Designing an antibody Fv against a bacterial acyl carrier protein

The site on this acyl carrier protein from Alphaproteobacteria posed a mixed chemical problem. Methionine and leucine side chains, which are readily buried, lay beside a run of carboxylates, which are costly to remove from water. A binder had to cover the first kind of surface while accommodating the second. All structures here were predictions, and each gain or loss was computed from a modelled interface rather than measured.

Target sequence: MADFQEIVEHIIGHLRKVVPPGTEIAAESRIVGDLGLDSLVVMNFVMALEDDFDVSLTMDSLAKVETVGDLARTLEALTKR

Starting Fv: VH: DVQLQESGPSLVKPSQTLSLTCSVTGDSVTSDRWSWIRKFPGNRLEYMGYVSRKGNAYYNPSLKSRISITRDTSKNQYYLDLNSVTTEDTATYYCANWLLSYWGQGTLVTVSA VL: DIVLTQSPATLSVTPGNSVSLSCRASQSVWIRFHWYQQKSHESPRLLIKFASVLESGIPSRFSGSGSGTDFTLSINSVETEDFGMYFCQQADQRPSTFGGGTKLEIK

This is the structural model for those sequences.
Amino acid sequence: MADFQEIVEHIIGHLRKVVPPGTEIAAESRIVGDLGLDSLVVMNFVMALEDDFDVSLTMDSLAKVETVGDLARTLEALTKR
Amino acid sequence: DVQLQESGPSLVKPSQTLSLTCSVTGDSVTSDRWSWIRKFPGNRLEYMGYVSRKGNAYYNPSLKSRISITRDTSKNQYYLDLNSVTTEDTATYYCANWLLSYWGQGTLVTVSA
Amino acid sequence: DIVLTQSPATLSVTPGNSVSLSCRASQSVWIRFHWYQQKSHESPRLLIKFASVLESGIPSRFSGSGSGTDFTLSINSVETEDFGMYFCQQADQRPSTFGGGTKLEIK
Repeated sequence: MADFQEIVEHIIGHLRKVVPPGTEIAAESRIVGDLGLDSLVVMNFVMALEDDFDVSLTMDSLAKVETVGDLARTLEALTKR
Repeated sequence: DVQLQESGPSLVKPSQTLSLTCSVTGDSVTSDRWSWIRKFPGNRLEYMGYVSRKGNAYYNPSLKSRISITRDTSKNQYYLDLNSVTTEDTATYYCANWLLSYWGQGTLVTVSA
Repeated sequence: DIVLTQSPATLSVTPGNSVSLSCRASQSVWIRFHWYQQKSHESPRLLIKFASVLESGIPSRFSGSGSGTDFTLSINSVETEDFGMYFCQQADQRPSTFGGGTKLEIK
């Protein structure tokens, strides 16, 4: 099982593919607000994570996700079930 | 530019396995989820399943014991196998990506004795 | 399974008029909700993704709205090329499902 830091790095790896070069990304970065991503890019990114971790990210799970760290905690919890 | 092309038999006998190939060009079979959808006579669409970016498959429960979706990354293709077909499996079969923004042209498969 | 019920089954319209097509879900669908057009002997074409986002290359006379269980596809000033079948799809819960379709035909 990947730990929290490994999951964060994995998420950042995906985000680097879709943000402008040179954009700083950290666990506290807000996925929509700080990184300039529109909702379509976010939804494709979410799908990639679902496939990588073999989980289903539901509306209820994502409703409380704002930052990269929030998403990593959600993924960590889902992969330990 | 992404293109998908279905290939396989147009006629399959009852109780046999229906096997189709989707050839993907313009994108890698590992960079998206790749789906199979079918359209029955009477315009009913059914989502059959997909193969994920990691190669894991998801199947519609209505087909679960009969369906297999696999891929070959070296050929950039993915496949549908549907076992034990009946005349009720007669449909036009489409391959498509996850968002269903790219579709193949469709292939009609008739199940008949 | 989430059942998608499209209404009306057939909608007759004179070109130049505007129409709305309805899709009602048996359970709440958040955002993975899409609209497709399919003309005779063609593959379906994605029109609206994520309930309200216009797919690239689709005319701006098409729009989508709704949330939860009620979704609408609107076509402002219908053109002759718009006649055909329209399907809704949800991909929020497995298995993904489609509506039964609405036929848009010339009055």

Binder residues carry the prefix VH or VL, and residues without a prefix belong to the target. Numbering runs sequentially along each chain and follows no antibody scheme. Each candidate was made from the baseline, the best design up to that point, and compared with it.

In the starting model, VH R33 in CDR-H1 formed salt bridges with E50 and D51, while VH S52, R53 and K54 in CDR-H2 lay against D51 and D52. The light chain covered the nonpolar surface around L40, M43 and M59, and VL R32 also reached E50.

(1) VH R33K + VL R32S gave a predicted loss. Both arginines had paired with E50, and the VH arginine had also bridged to D51 and rested against M47. The candidate could not be placed on the target with confidence. Lysine kept the charge but lacked the broad hydrogen-bonding edge of arginine, and serine offered neither charge nor reach. Either change could have been responsible.

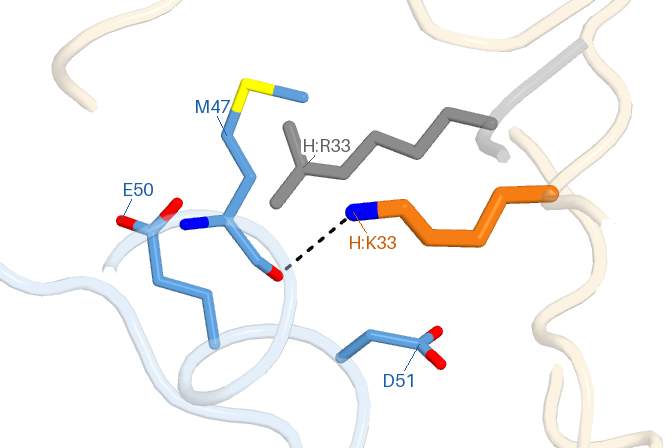
VH R33K is shown near M47, E50 and D51, with the old side chain gray, the new one orange and target residues blue. In every panel, a dashed line is a polar contact in that particular model; some don't hold up in repeat predictions, and the text doesn't count them.

(2) VL W30F + VL V53T left the prediction about level. In CDR-L1, tryptophan had touched M59 and L62, whereas phenylalanine reached only M59. In CDR-L2, the more polar threonine gave up the contact that valine had made with L40. These contacts appeared dispensable in this pose, but the baseline was retained.

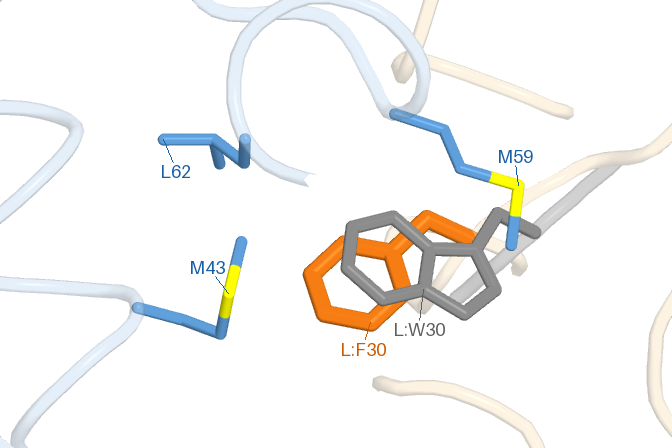
VL W30F is shown beside M43, M59 and L62.

(3) VL W30F alone also made little predicted difference and was not adopted. Again the smaller ring kept M59 and lost L62. Together with the previous candidate, this suggested that VL V53T had been roughly neutral too.

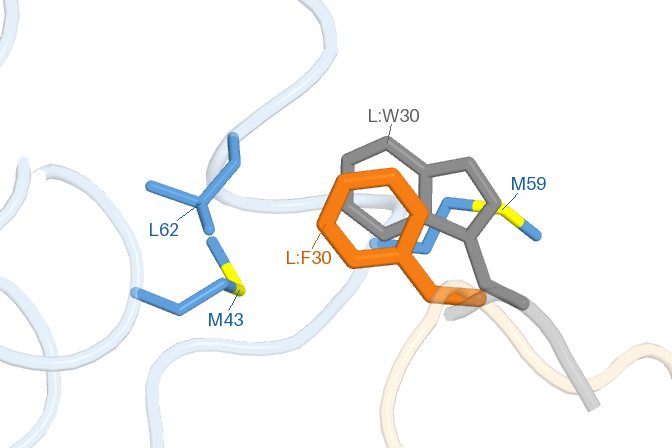
The single change VL W30F is drawn with M43, M59 and L62.

(4) With VH S52G came a predicted loss. Serine had sat against D51, and the glycine variant had no reliable pose. Removing the side chain may have cost that contact or made CDR-H2 too flexible to hold its shape.

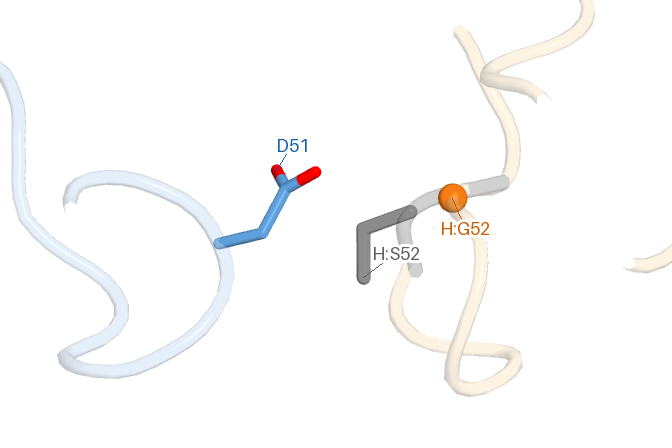
VH S52G is shown next to D51.

(5) VH R53K produced a large predicted gain. Arginine had leaned on D51 and hydrogen-bonded to it through the binder's backbone, whereas lysine stayed against D51 and formed a salt bridge. Since both residues were positive, the advantage probably lay in where the charge could be placed. The wider interface shifted too: VH S52 gained a hydrogen bond to D54, VL W30 exchanged L62 for S39 and V42, and VH R33 lost its close packing with D51 but kept its salt bridges. This candidate became the baseline.

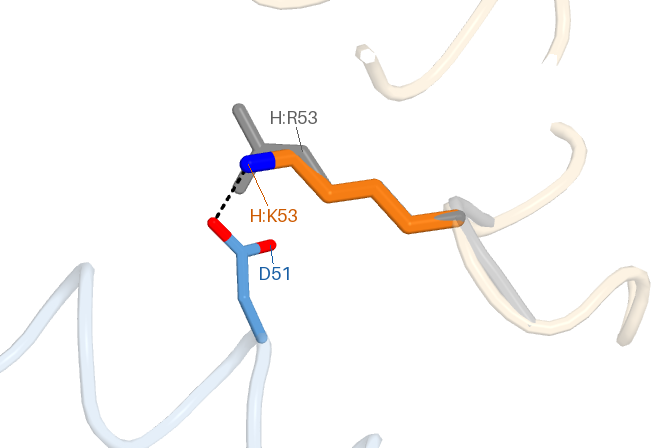
VH R53K is shown at D51, with the old binder laid onto the new pose.

(6) A large predicted loss followed VH R33S + VL W30F. Arginine had paired with E50 and D51, and tryptophan now spanned S39, V42, M43 and M59. No dependable complex emerged. The changes removed a charge from one region and ring area from another, and their effects could not be separated.

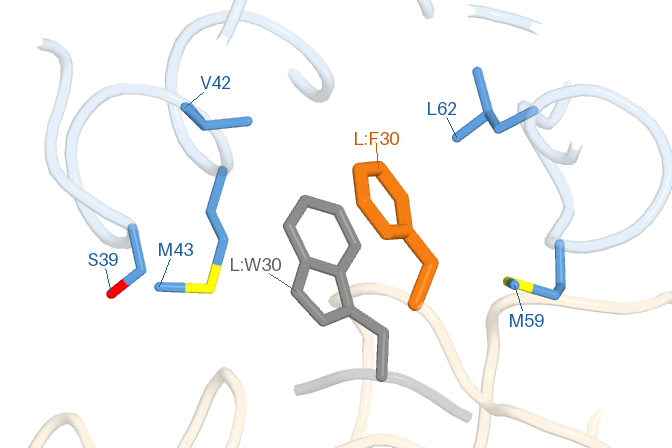
VL W30F is shown among S39, V42, M43, M59 and L62.

(7) VH R33K + VL F50R likewise brought a large predicted loss. Besides altering the partner of E50 and D51, it put a charge in CDR-L2 where phenylalanine had covered L40, M43 and M47. The binder's position became uncertain. Although the target was acidic overall, this nonpolar patch seemed an unsuitable place for arginine.

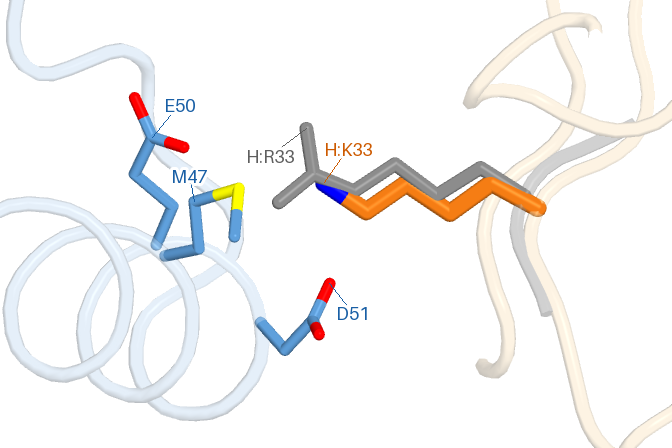
VH R33K is shown near M47, E50 and D51, with the variant laid onto the earlier design's pose.

(8) For VH S101D + VL D92V, the predicted loss was large. In CDR-L3, aspartate had touched T58 and M59 and hydrogen-bonded to the M59 backbone, while valine kept only the packing with M59. Neither serine nor aspartate at VH 101, in CDR-H3, made a lasting contact. Elsewhere, VH R33 traded its E50 salt bridge for a backbone hydrogen bond, and VH K54 lost its bond to the D52 backbone. A new contact between VH L99 and M47 did not make up the difference. The missing acceptor at VL 92 was a plausible cause, though not an isolated one.

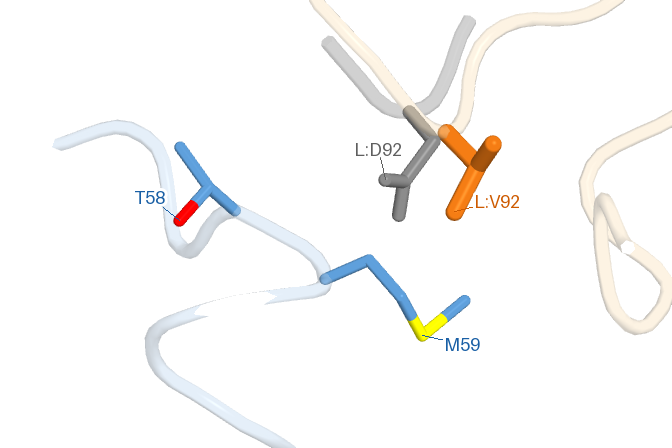
VL D92V is shown beside T58 and M59.

(9) VH K53T + VL I31V led to a large predicted loss. Threonine could not reproduce the lysine salt bridge with D51, and valine shortened a CDR-L1 side chain that had met S39 and M43. The model gave no trustworthy arrangement. Losing the charge was the more drastic alteration, but the trimmed side chain may have contributed.

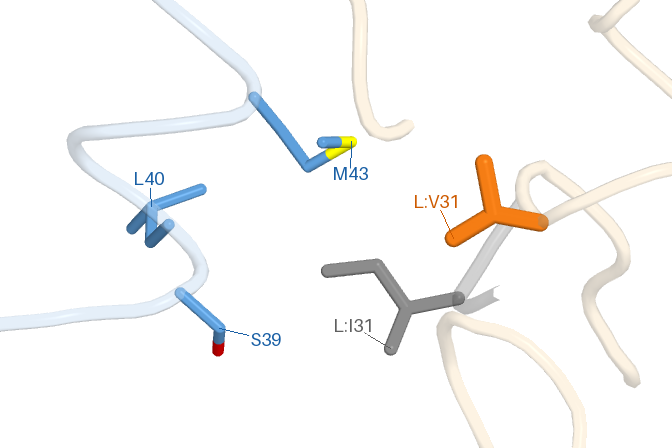
VL I31V is shown near S39, L40 and M43.

(10) The pair VH R33S + VL D92S incurred a large predicted loss. It removed both the arginine that paired with E50 and D51 and the carboxylate that bound the M59 backbone, and no convincing pose remained. The serines were polar, but probably too short to stand in for either.

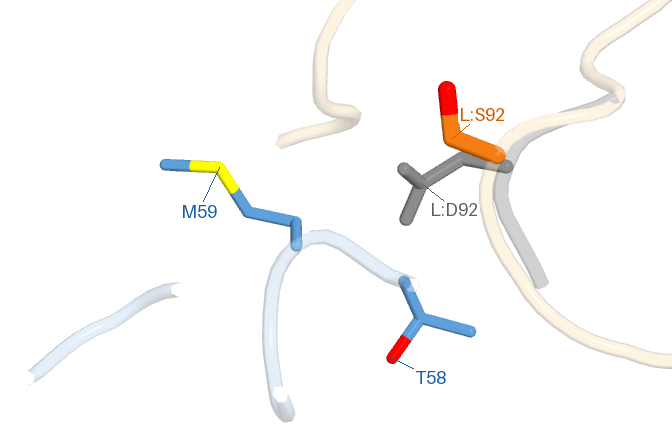
VL D92S is shown near T58 and M59, with the variant laid onto the earlier design's pose.

(11) VH S52N + VH N56V resulted in a large predicted loss. Both original CDR-H2 residues had hydrogen-bonded to D54, in a target loop, and the variant found no secure placement. The valine side chain could not donate a hydrogen bond, and asparagine may have been too long for the space that serine had occupied.

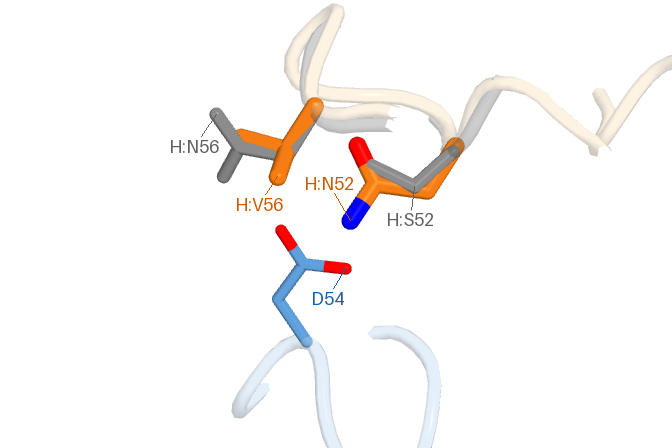
VH S52N + VH N56V is shown around D54, with the variant laid onto the earlier design's pose.

(12) The outcome of VH N56D + VL F50Y was a large predicted loss. Aspartate replaced a donor to D54 with a like charge, and tyrosine added a hydroxyl to the ring covering L40, M43 and M47. The complex was no longer modelled reliably. Charge repulsion or an unsatisfied hydroxyl could each have explained this.

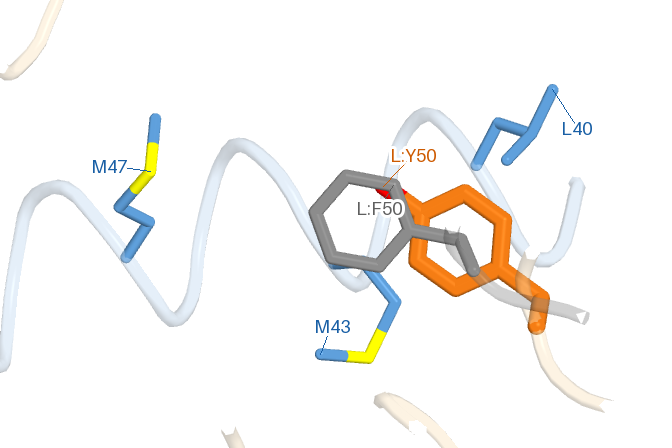
VL F50Y is shown against L40, M43 and M47.

(13) VH S52Y + VL I31Y also carried a large predicted loss. Bulky rings replaced the serine bonded to D54 and the isoleucine against S39 and M43. Crowding was a reasonable inference, but without a credible pose it could not be located.

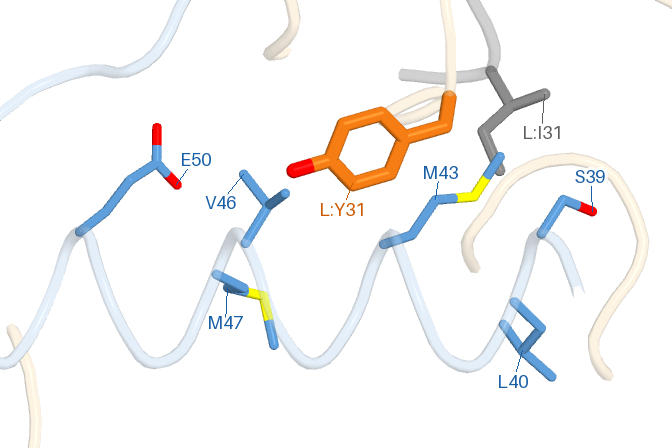
VL I31Y is shown with S39, L40, M43, V46, M47 and E50.

(14) VL W30F, made alone on this baseline, caused a large predicted loss. Phenylalanine kept M43 and M59 but exchanged S39 and V42 for L62. Meanwhile VL D92 lost T58 and its hydrogen bond to the M59 backbone, although VH R33 gained a bond to the M47 backbone. The same change had been neutral in candidate 3, so the larger ring apparently mattered more in the pose that came with VH R53K.

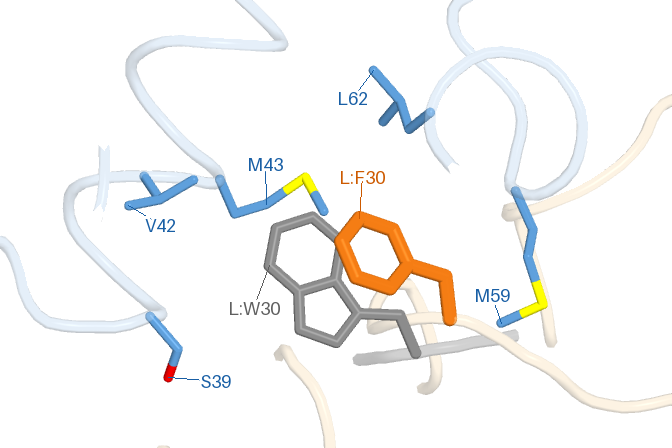
VL W30F is drawn with S39, V42, M43, M59 and L62.

(15) From VH K53R + VL D92V came a large predicted loss. The changes removed the lysine paired with D51 and the acceptor for the M59 backbone, leaving the docking unresolved. This agreed with the earlier preference for lysine at VH 53, though the valine may have added to the loss.

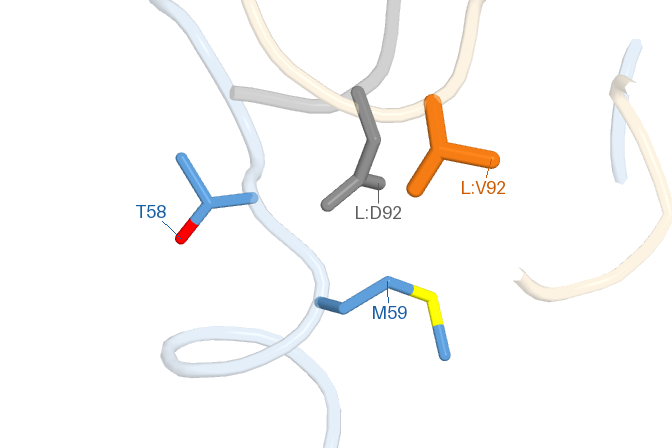
VL D92V is drawn near T58 and M59.

(16) VL W30F + VL P95N yielded a predicted gain. Phenylalanine touched S39, M43 and M59, giving up only V42. Neither proline nor asparagine at VL 95 contacted the target steadily, but the adjacent VL R94 now hydrogen-bonded to the D54 backbone and lay against V55, and VH Y58 settled against D54. Because VL W30F alone had been a loss on the same baseline, VL P95N made the difference, perhaps by freeing CDR-L3 to reposition VL R94. It was not tried by itself, and both changes entered the baseline.

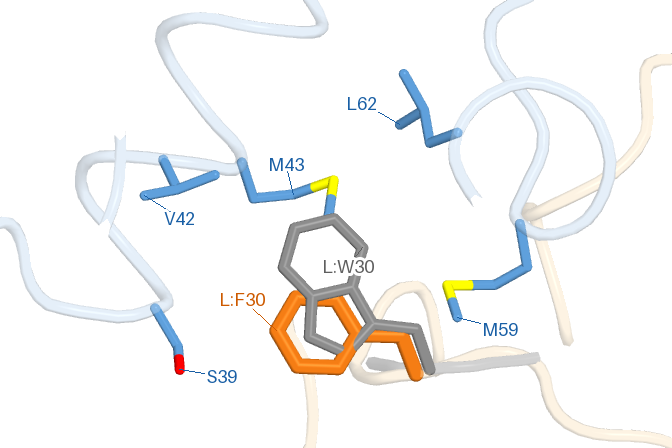
VL W30F is shown in the neighborhood of S39, V42, M43, M59 and L62.

(17) VH W98R was about neutral in the prediction. Tryptophan in CDR-H3 had only grazed M47, whereas arginine lay against it, bonded to its backbone and formed salt bridges with E50 and D51. However, VH R33 lost its bridge to E50, and VH Y58 lost contact with D54. The new arginine seemed to compete for carboxylates that already had partners, and the baseline stood.

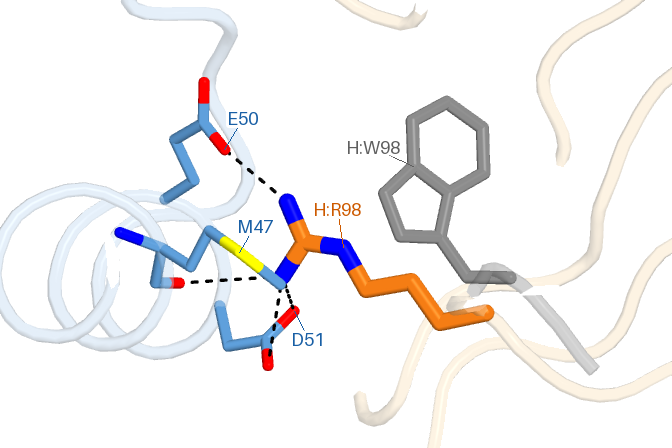
VH W98R is shown near M47, E50 and D51.

(18) VH R33S + VH S101D registered a predicted loss. Serine kept none of the arginine's bonds to E50, D51 and the M47 backbone, and VH 101 again made no persistent contact. VH Y58 left D54, while VL I31 picked up L40. The lost salt bridges were the likeliest cause, although an added negative charge may also have been unfavorable near an acidic target.

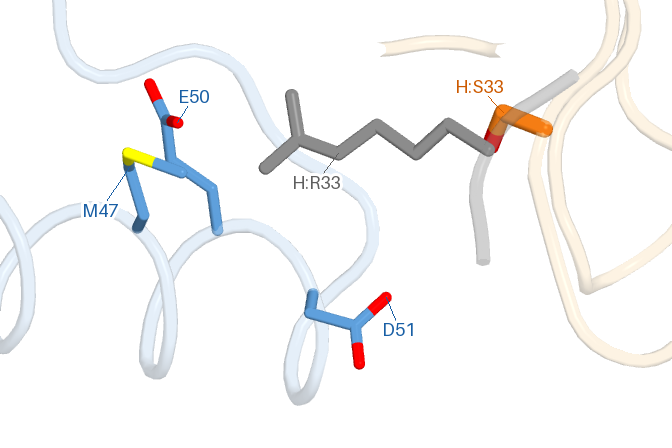
VH R33S is shown beside M47, E50 and D51.

The best design was candidate 16, which differed from the start by VH R53K + VL W30F + VL P95N. It represented a large predicted gain overall, and its interface was modelled with moderate confidence.

Final Fv: VH: DVQLQESGPSLVKPSQTLSLTCSVTGDSVTSDRWSWIRKFPGNRLEYMGYVSKKGNAYYNPSLKSRISITRDTSKNQYYLDLNSVTTEDTATYYCANWLLSYWGQGTLVTVSA VL: DIVLTQSPATLSVTPGNSVSLSCRASQSVFIRFHWYQQKSHESPRLLIKFASVLESGIPSRFSGSGSGTDFTLSINSVETEDFGMYFCQQADQRNSTFGGGTKLEIK

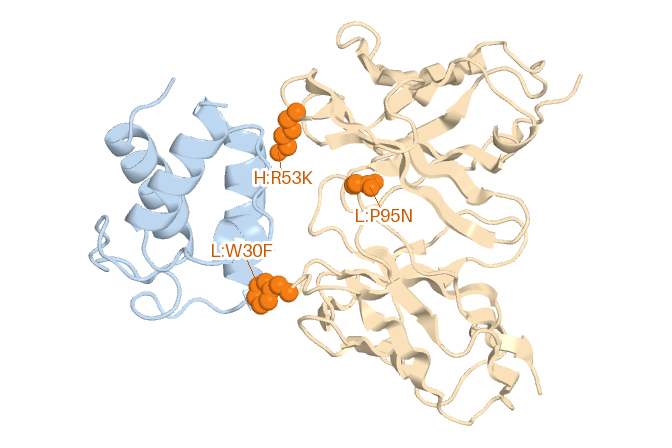
The whole final complex is shown with the target pale blue, the binder pale orange and the side chains that differ from the start as orange spheres.

On the acidic part of this target, the predictions favored well-placed positive charges: lysine at VH 53 for D51, and arginine at VH 33 and VL 32 for E50, with VH R33 also reaching D51. Every candidate that replaced VH R33 lost ground, although each carried a second change, and another arginine at VH 98 added nothing overall. D54 was served by hydrogen-bond donors at VH S52, N56 and Y58, and the target backbone by VH K54, VL D92 and VL R94.

Over L40, M43, M47 and M59, the predictions favored nonpolar side chains, namely VL I31, VL F50 and an aromatic ring at VL 30. Once VH K53 was present, phenylalanine at VL 30 fared well only alongside VL N95. The choices to avoid, mostly inferred from paired changes, were glycine or larger residues at VH 52, a negative charge facing D54, polar groups at VL 50, and loss of the carboxylate at VL 92.